How does an antibody grip a surface on which acidic and basic side chains sit next to small, less polar ones? The site considered here, on a bacterial YdeI/OmpD-associated family protein, mixes charged helices with loops containing glycine and proline. A structure prediction model supplies every structure and binding outcome below, and none is measured.

The target sequence is: MPGNVKAALAKRELMETFRARPDYQQNDYLKWIALAVGPAAKDKRLQQMLEELETGGLFKGEPWTPPTPVTRATSKP

The starting antibody Fv is: VH: EVKLLESGPGLVQPSQTLSLTCTVSGFSLTEYGVSWVRQPPGKGLEWIAAIYPLDLTVYNSALKSRLSINRDTSKSQVFLKMNSLQTEDTAIYFCTRRDESGRPGYWGPGTMVTVSS VL: DIQMTQSPPSLSASLGDKVTITCQASQDISKLLAWYQQKPGKAPRQLIRYSSTLVLGTPSRFSGSGSGRDFSFSISNVASEDIASYYCLQNFFYFTFGAGTKLEIK

Predicted structure:
């Protein structure tokens, strides 16, 4: 995790919220911010991630729903 | 220094549209979102909508079809509209802003809305 | 949507008692739970964030614990100023308040 992203999450007390997202979202957020061209675009994506973590219902501008836990936690054979 | 103040009509009739305004000071709407939370008399708190920087809007799924949230950042105002009012919409309506934890931490005093014939 | 089941709906306590309120989430929400106090006629006030972290200005007789789905909130040495309703709030997926617990002093 880049140091500026880590610092921003810590300052807004969103690190645990970030870690509670599925692994693919954590990785995609970091990649998405890194791939932005220029400091202004990177900051805009960082700010968007922080707001989406605060709301809980968005991922990179798209609605997402946390996976519903399977109450039959074992469909194991 | 952070302040939020709700204003609204007080008494409205069923089927009408509710219009609420939250006027904020001590922060910019370009930096912080504002949420609306309501509380029917003698009952619990219900989060209903929010508007965040970049005009990101979020609604309670049970109420979404009746709600619209907008803002005017230059006037430091957030507007909530709820159409097709029913008596069950009688509540105190609060606007609120997050604190450093990302949760509602600054609240207005609330405005009472009574939906009655 | 995430359901929050808060209990009990009301409590009656004597001054100096310890009281405990619980919230259970319908799914794992990590530590993304806060506790609010609302005194009659006032806006709610956050007391605890991240399940157990006291907000600045919260008296140390308040405490919280839990992770995942099961959370507790306790007041040790209950005082008359603690007469209020108490709510948990999850912010893992949108916001959901518990139904509330009304604390009264006998």

Numbering runs sequentially along each chain. Binder residues are marked heavy or light, and all others belong to the target. Each variant adds one mutation to the incumbent, the best design so far.

## Heavy E100Y

The heavy E100Y variant is predicted to bind far more strongly than the starting design. In CDR-H3, heavy Glu100 only grazes Lys11, Arg12 and Glu13, whereas the tyrosine packs against Glu13 and makes a backbone hydrogen bond to Arg12. Heavy Leu54 also gains contacts with Gln47 and Glu51. Replacing an acid near Glu13 with a broad, neutral ring plausibly relieves repulsion while adding contact. This variant becomes the incumbent.

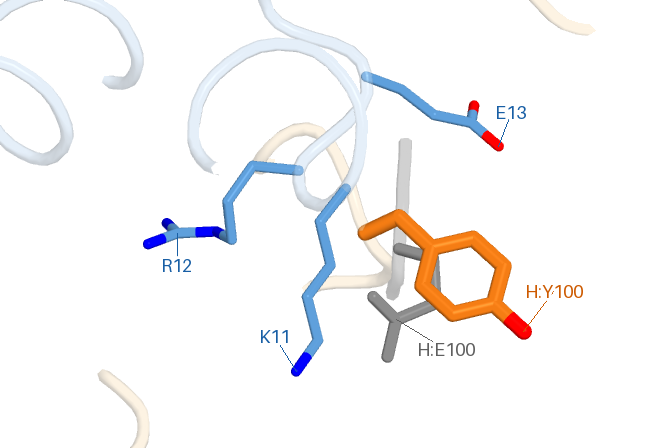
Heavy E100Y beside Lys11, Arg12 and Glu13, with the old side chain gray, the new one orange and target residues blue. These views use one predicted model apiece and draw its polar contacts as dashes; the discussion ignores those that don't recur across predictions.

## Heavy G102N

Applied to the incumbent, heavy G102N is predicted to be neutral for binding. The CDR-H3 glycine scarcely reaches Glu54, while asparagine packs against both Leu14 and Glu54. Light Ser30 gains a hydrogen bond to Glu16, but heavy Tyr100 loses its bond to Arg12, so gains and losses may cancel. Glycine stays.

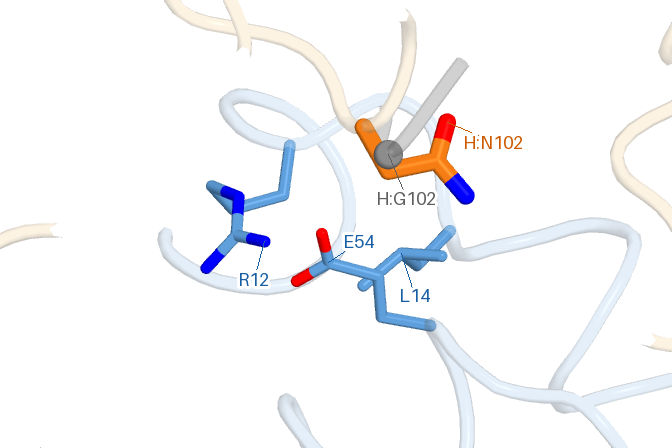
Heavy G102N with Arg12, Leu14 and Glu54.

## Heavy Y52N

Judged against the incumbent, heavy Y52N lowers predicted binding. This CDR-H2 tyrosine lies across Glu51, Glu54 and Thr55, but asparagine reaches only Glu51, and heavy Leu54 loses its backbone hydrogen bond there. A small amide seems a poor substitute for a ring spanning a helical turn, and tyrosine is retained.

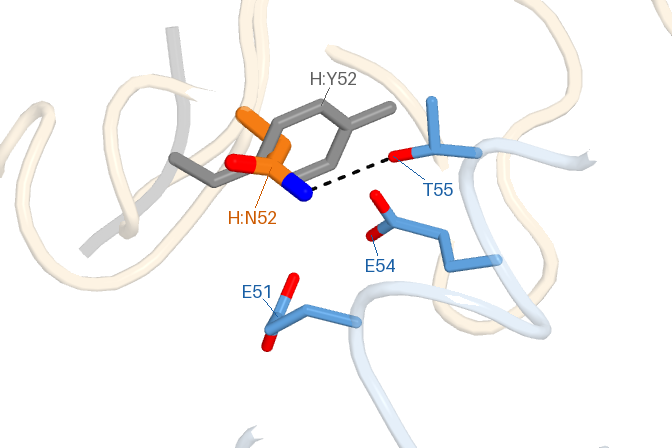
Heavy Y52N with Glu51, Glu54 and Thr55.

## Heavy R98W

The heavy R98W variant is expected to bind more weakly than the incumbent. Heavy Arg98, in CDR-H3, forms a salt bridge with Glu54 and packs against the like-charged Arg12. Tryptophan removes that charge conflict but makes only glancing contact with Glu54. The bridge apparently outweighs any repulsion, so arginine remains.

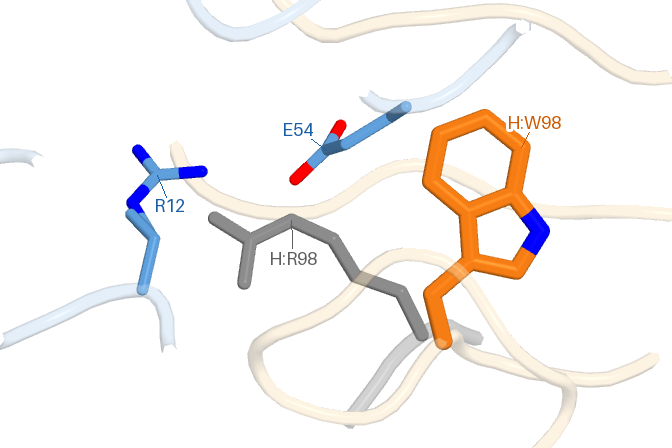
Heavy R98W with Arg12 and Glu54.

## Heavy L56T

In the model, heavy L56T is beneficial for binding. The CDR-H2 leucine rests on Leu58, whereas threonine hydrogen-bonds to Glu51. Light Tyr94 gains a bond to the Gly57 backbone, although heavy Tyr100 loses its bond to Arg12 and some heavy-chain packing lapses. A hydroxyl beside the carboxylate seems worth more than the hydrophobic contact it replaces. This variant becomes the incumbent.

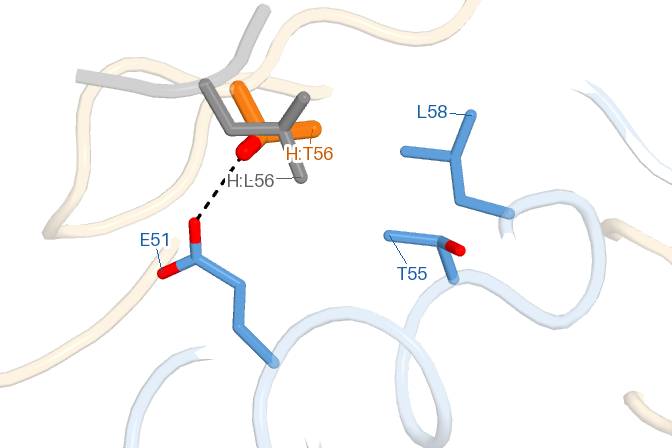
Heavy L56T with Glu51, Thr55 and Leu58.

## Light S30H

Relative to the incumbent, light S30H confers essentially no change in predicted binding. Histidine packs on Ala20, which the CDR-L1 serine only brushes. The position evidently has room for a ring, but the extra contact brings no clear reward, and serine stays.

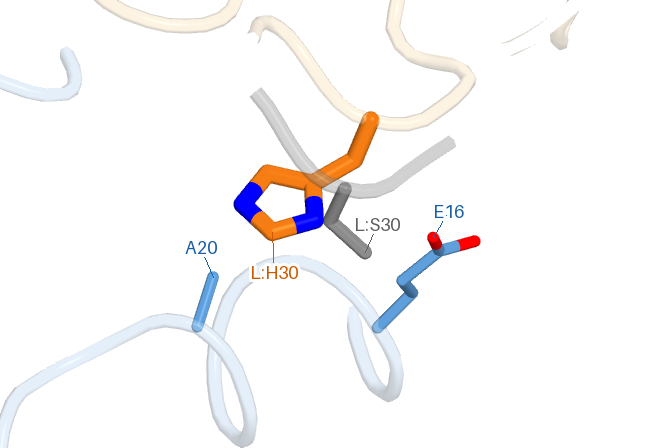
Light S30H with Glu16 and Ala20.

## Light F93V

The light F93V variant should, by prediction, bind less well than the incumbent. The CDR-L3 phenylalanine covers Gly57, Thr65 and Pro66, while valine keeps only Pro66. Heavy Thr56 also loses its bond to Glu51, and heavy Val58 leaves Thr55. Valine is probably too short to span this loop surface, so the ring is kept.

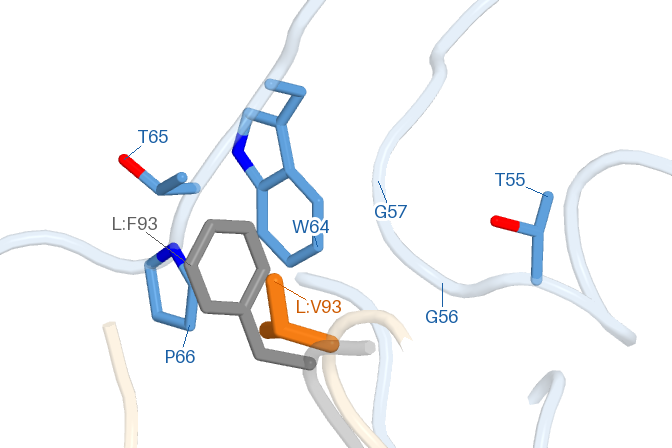
Light F93V with Thr55, Gly56, Gly57, Trp64, Thr65 and Pro66.

## Heavy Y52Q

Heavy Y52Q is predicted to be detrimental to binding. Glutamine touches Glu51 and Thr55, just as tyrosine does in the incumbent. Light Tyr94 loses its bond to Gly57, but other hydrogen bonds appear, so the contacts give no clear explanation. With both amides falling short, the ring's broad, rigid face may be what matters. Tyrosine stays.

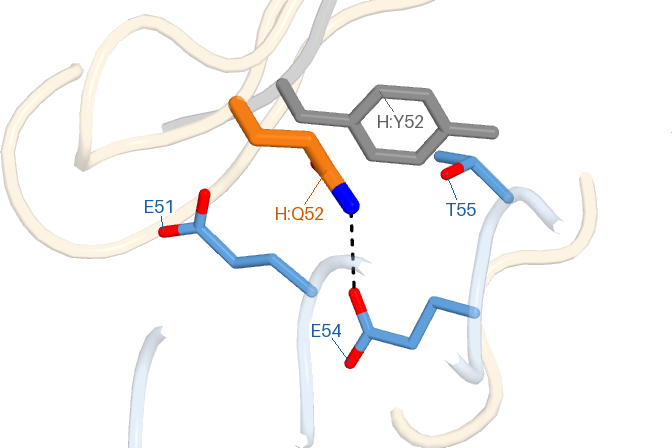
Heavy Y52Q with Glu51, Glu54 and Thr55.

## Light Y94S

Compared with the incumbent, light Y94S diminishes computed binding. Serine preserves this CDR-L3 position's backbone-to-backbone hydrogen bond with Thr55, but loses tyrosine's packing on Gly57 and its bond to that residue's backbone. Glycine leaves the main chain exposed, which likely suits a flat ring. The incumbent stands.

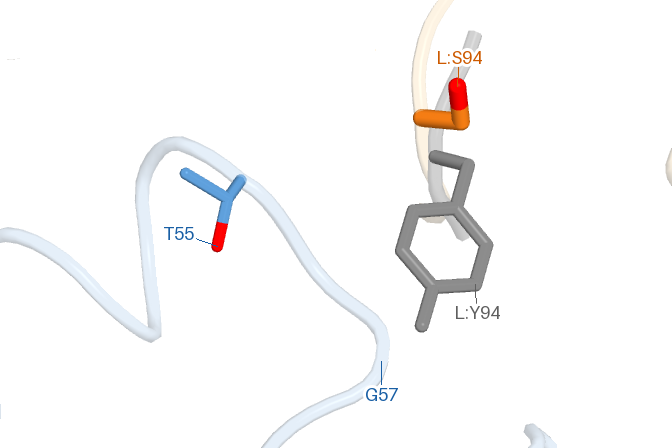
Light Y94S with Thr55 and Gly57.

## Light L32T

The light L32T variant is expected to show weaker binding than the incumbent. The CDR-L1 leucine packs against Thr17, which the shorter, more polar threonine hardly reaches. The loss of this nonpolar contact is a likely cause, and leucine is retained.

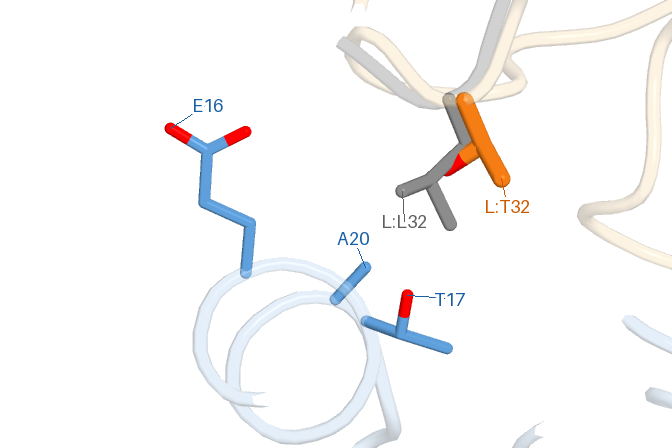
Light L32T with Glu16, Thr17 and Ala20.

## Light F92V

In this binder, light F92V is predicted to be severely detrimental. The CDR-L3 phenylalanine bridges helical Ala20 and the loop residue Pro66. Valine holds only Pro66, and light Tyr94 loses its bond to Gly57. A large hydrophobic group seems necessary to engage helix and loop together, so phenylalanine remains.

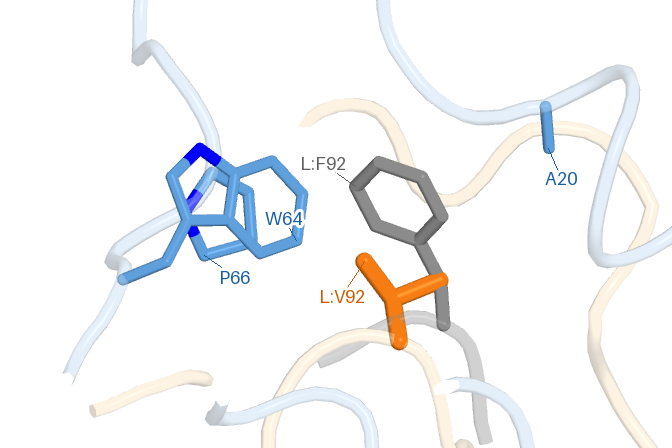
Light F92V with Ala20, Trp64 and Pro66.

## Light L32I

Set against the incumbent, light L32I reduces predicted binding. Isoleucine still packs on Thr17, although heavy Thr56 loses its bond to Glu51. Hydrophobicity alone therefore seems insufficient. Both isoleucine and threonine branch at the beta carbon, which may fit less well than leucine's more distant branch. Leucine stays.

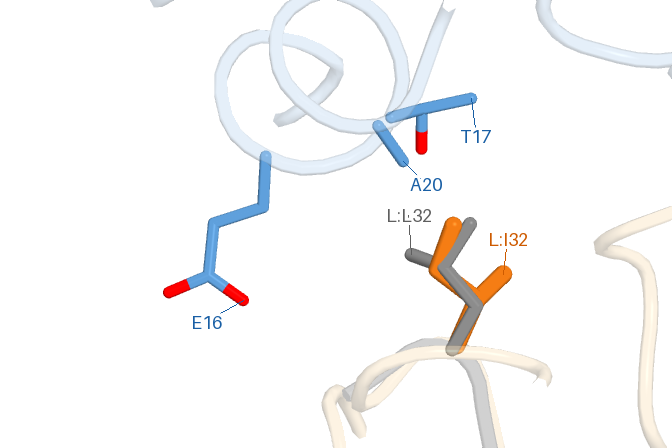
Light L32I with Glu16, Thr17 and Ala20.

## Light R49S

The light R49S variant is predicted to bind far more weakly than the incumbent. This framework arginine forms a salt bridge with Glu13, whereas serine makes no lasting target contact. Light Tyr50 also stops packing on Glu13. The ion pair appears to anchor this part of the interface, and arginine is kept.

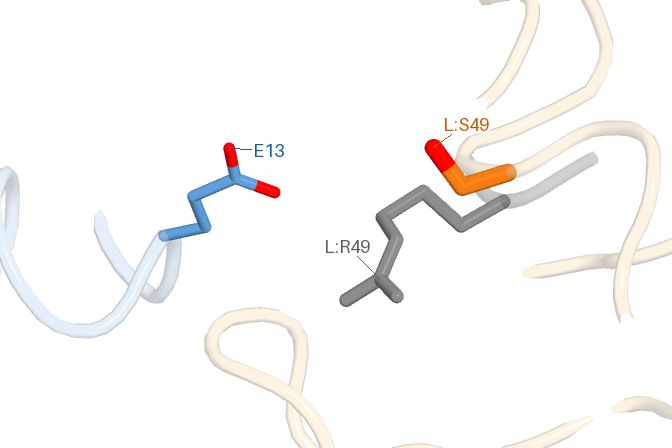
Light R49S with Glu13.

## Light Y94K

Light Y94K is modelled as strongly detrimental to binding. Lysine gives up tyrosine's contacts with Gly57 and even the backbone bond to Thr55, which it now barely meets. A flexible, charged chain presumably suits this uncharged patch poorly, and the wider loss of contact fits a larger penalty than serine's. Tyrosine remains.

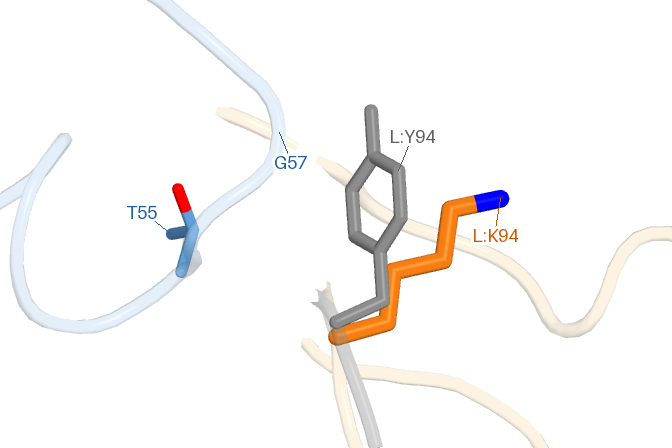
Light Y94K with Thr55 and Gly57.

## Heavy D55G

Judged against the incumbent, heavy D55G confers improved predicted binding. Neither aspartate nor glycine at this CDR-H2 position does more than graze Glu51. Elsewhere, heavy Tyr52 regains Glu54 and heavy Arg98 bonds to the Arg12 backbone, while light Tyr94 loses its backbone bond to Thr55. The benefit may come from removing an acid near Glu51 or from letting the loop relax. This variant becomes the incumbent.

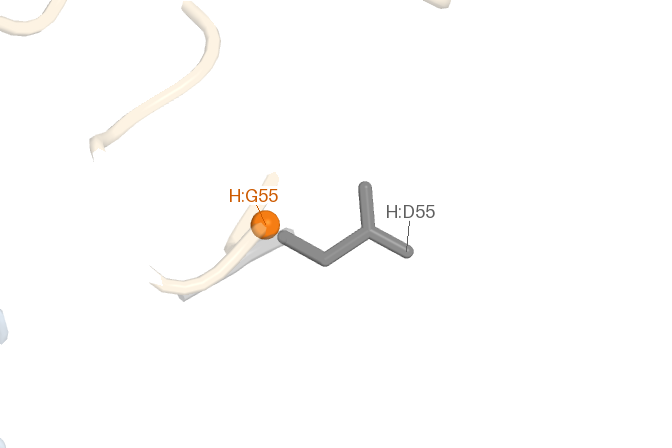
Heavy D55G, with no target residue close enough to be drawn.

## Light R49Y

The light R49Y variant is expected to bind much more weakly than the incumbent. Tyrosine packs on Glu13 and hydrogen-bonds to it, but the salt bridge is gone, and heavy Arg98 and heavy Tyr100 lose their bonds to Arg12. Together with the serine result, this suggests that Glu13 needs a positive partner more than it needs mere contact. Arginine stays.

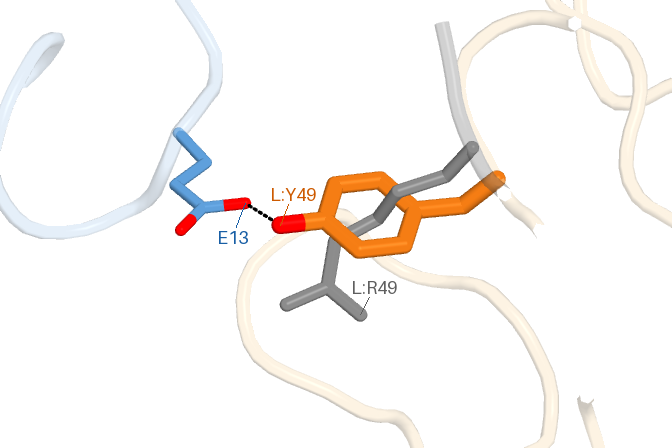
Light R49Y with Glu13.

## What the site favors

The best design carries heavy E100Y, L56T and D55G. It is predicted to bind far better than the starting Fv, with a confidently modelled interface.

Its sequence is: VH: EVKLLESGPGLVQPSQTLSLTCTVSGFSLTEYGVSWVRQPPGKGLEWIAAIYPLGTTVYNSALKSRLSINRDTSKSQVFLKMNSLQTEDTAIYFCTRRDYSGRPGYWGPGTMVTVSS VL: DIQMTQSPPSLSASLGDKVTITCQASQDISKLLAWYQQKPGKAPRQLIRYSSTLVLGTPSRFSGSGSGRDFSFSISNVASEDIASYYCLQNFFYFTFGAGTKLEIK

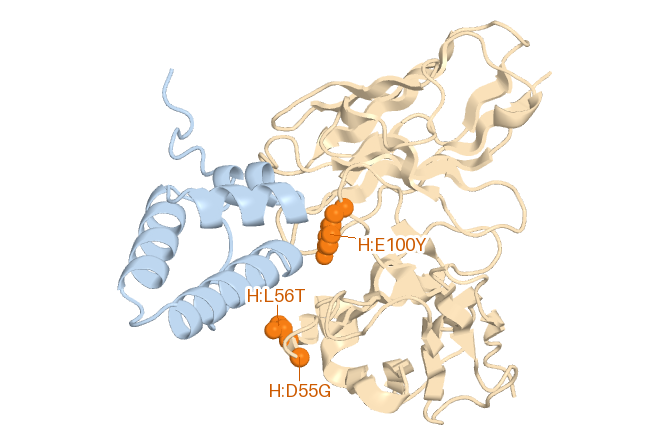
The final complex, with the target pale blue, the binder pale orange and side chains that differ from the start as orange spheres.

The predictions favor two salt bridges, light Arg49 to Glu13 and heavy Arg98 to Glu54. Around them they favor neutral hydrogen-bonding groups: heavy Thr56 at Glu51, and heavy Tyr100, which in the final model bonds to Arg12 and Glu54. Acids at heavy positions 55 and 100, each near a target glutamate, are best avoided.

Shape carries the remainder. The models prefer aromatic rings at heavy 52, across Glu51, Glu54 and Thr55, and at light 92, 93 and 94, which together cover Ala20, Gly57, Thr65 and Pro66. Against Thr17, light 32 favors leucine over either beta-branched alternative tried. Added bulk at heavy 102 or light 30 offers no clear gain, while replacing those rings with smaller or flexible side chains, or trading either arginine for a neutral residue, is predicted to weaken binding.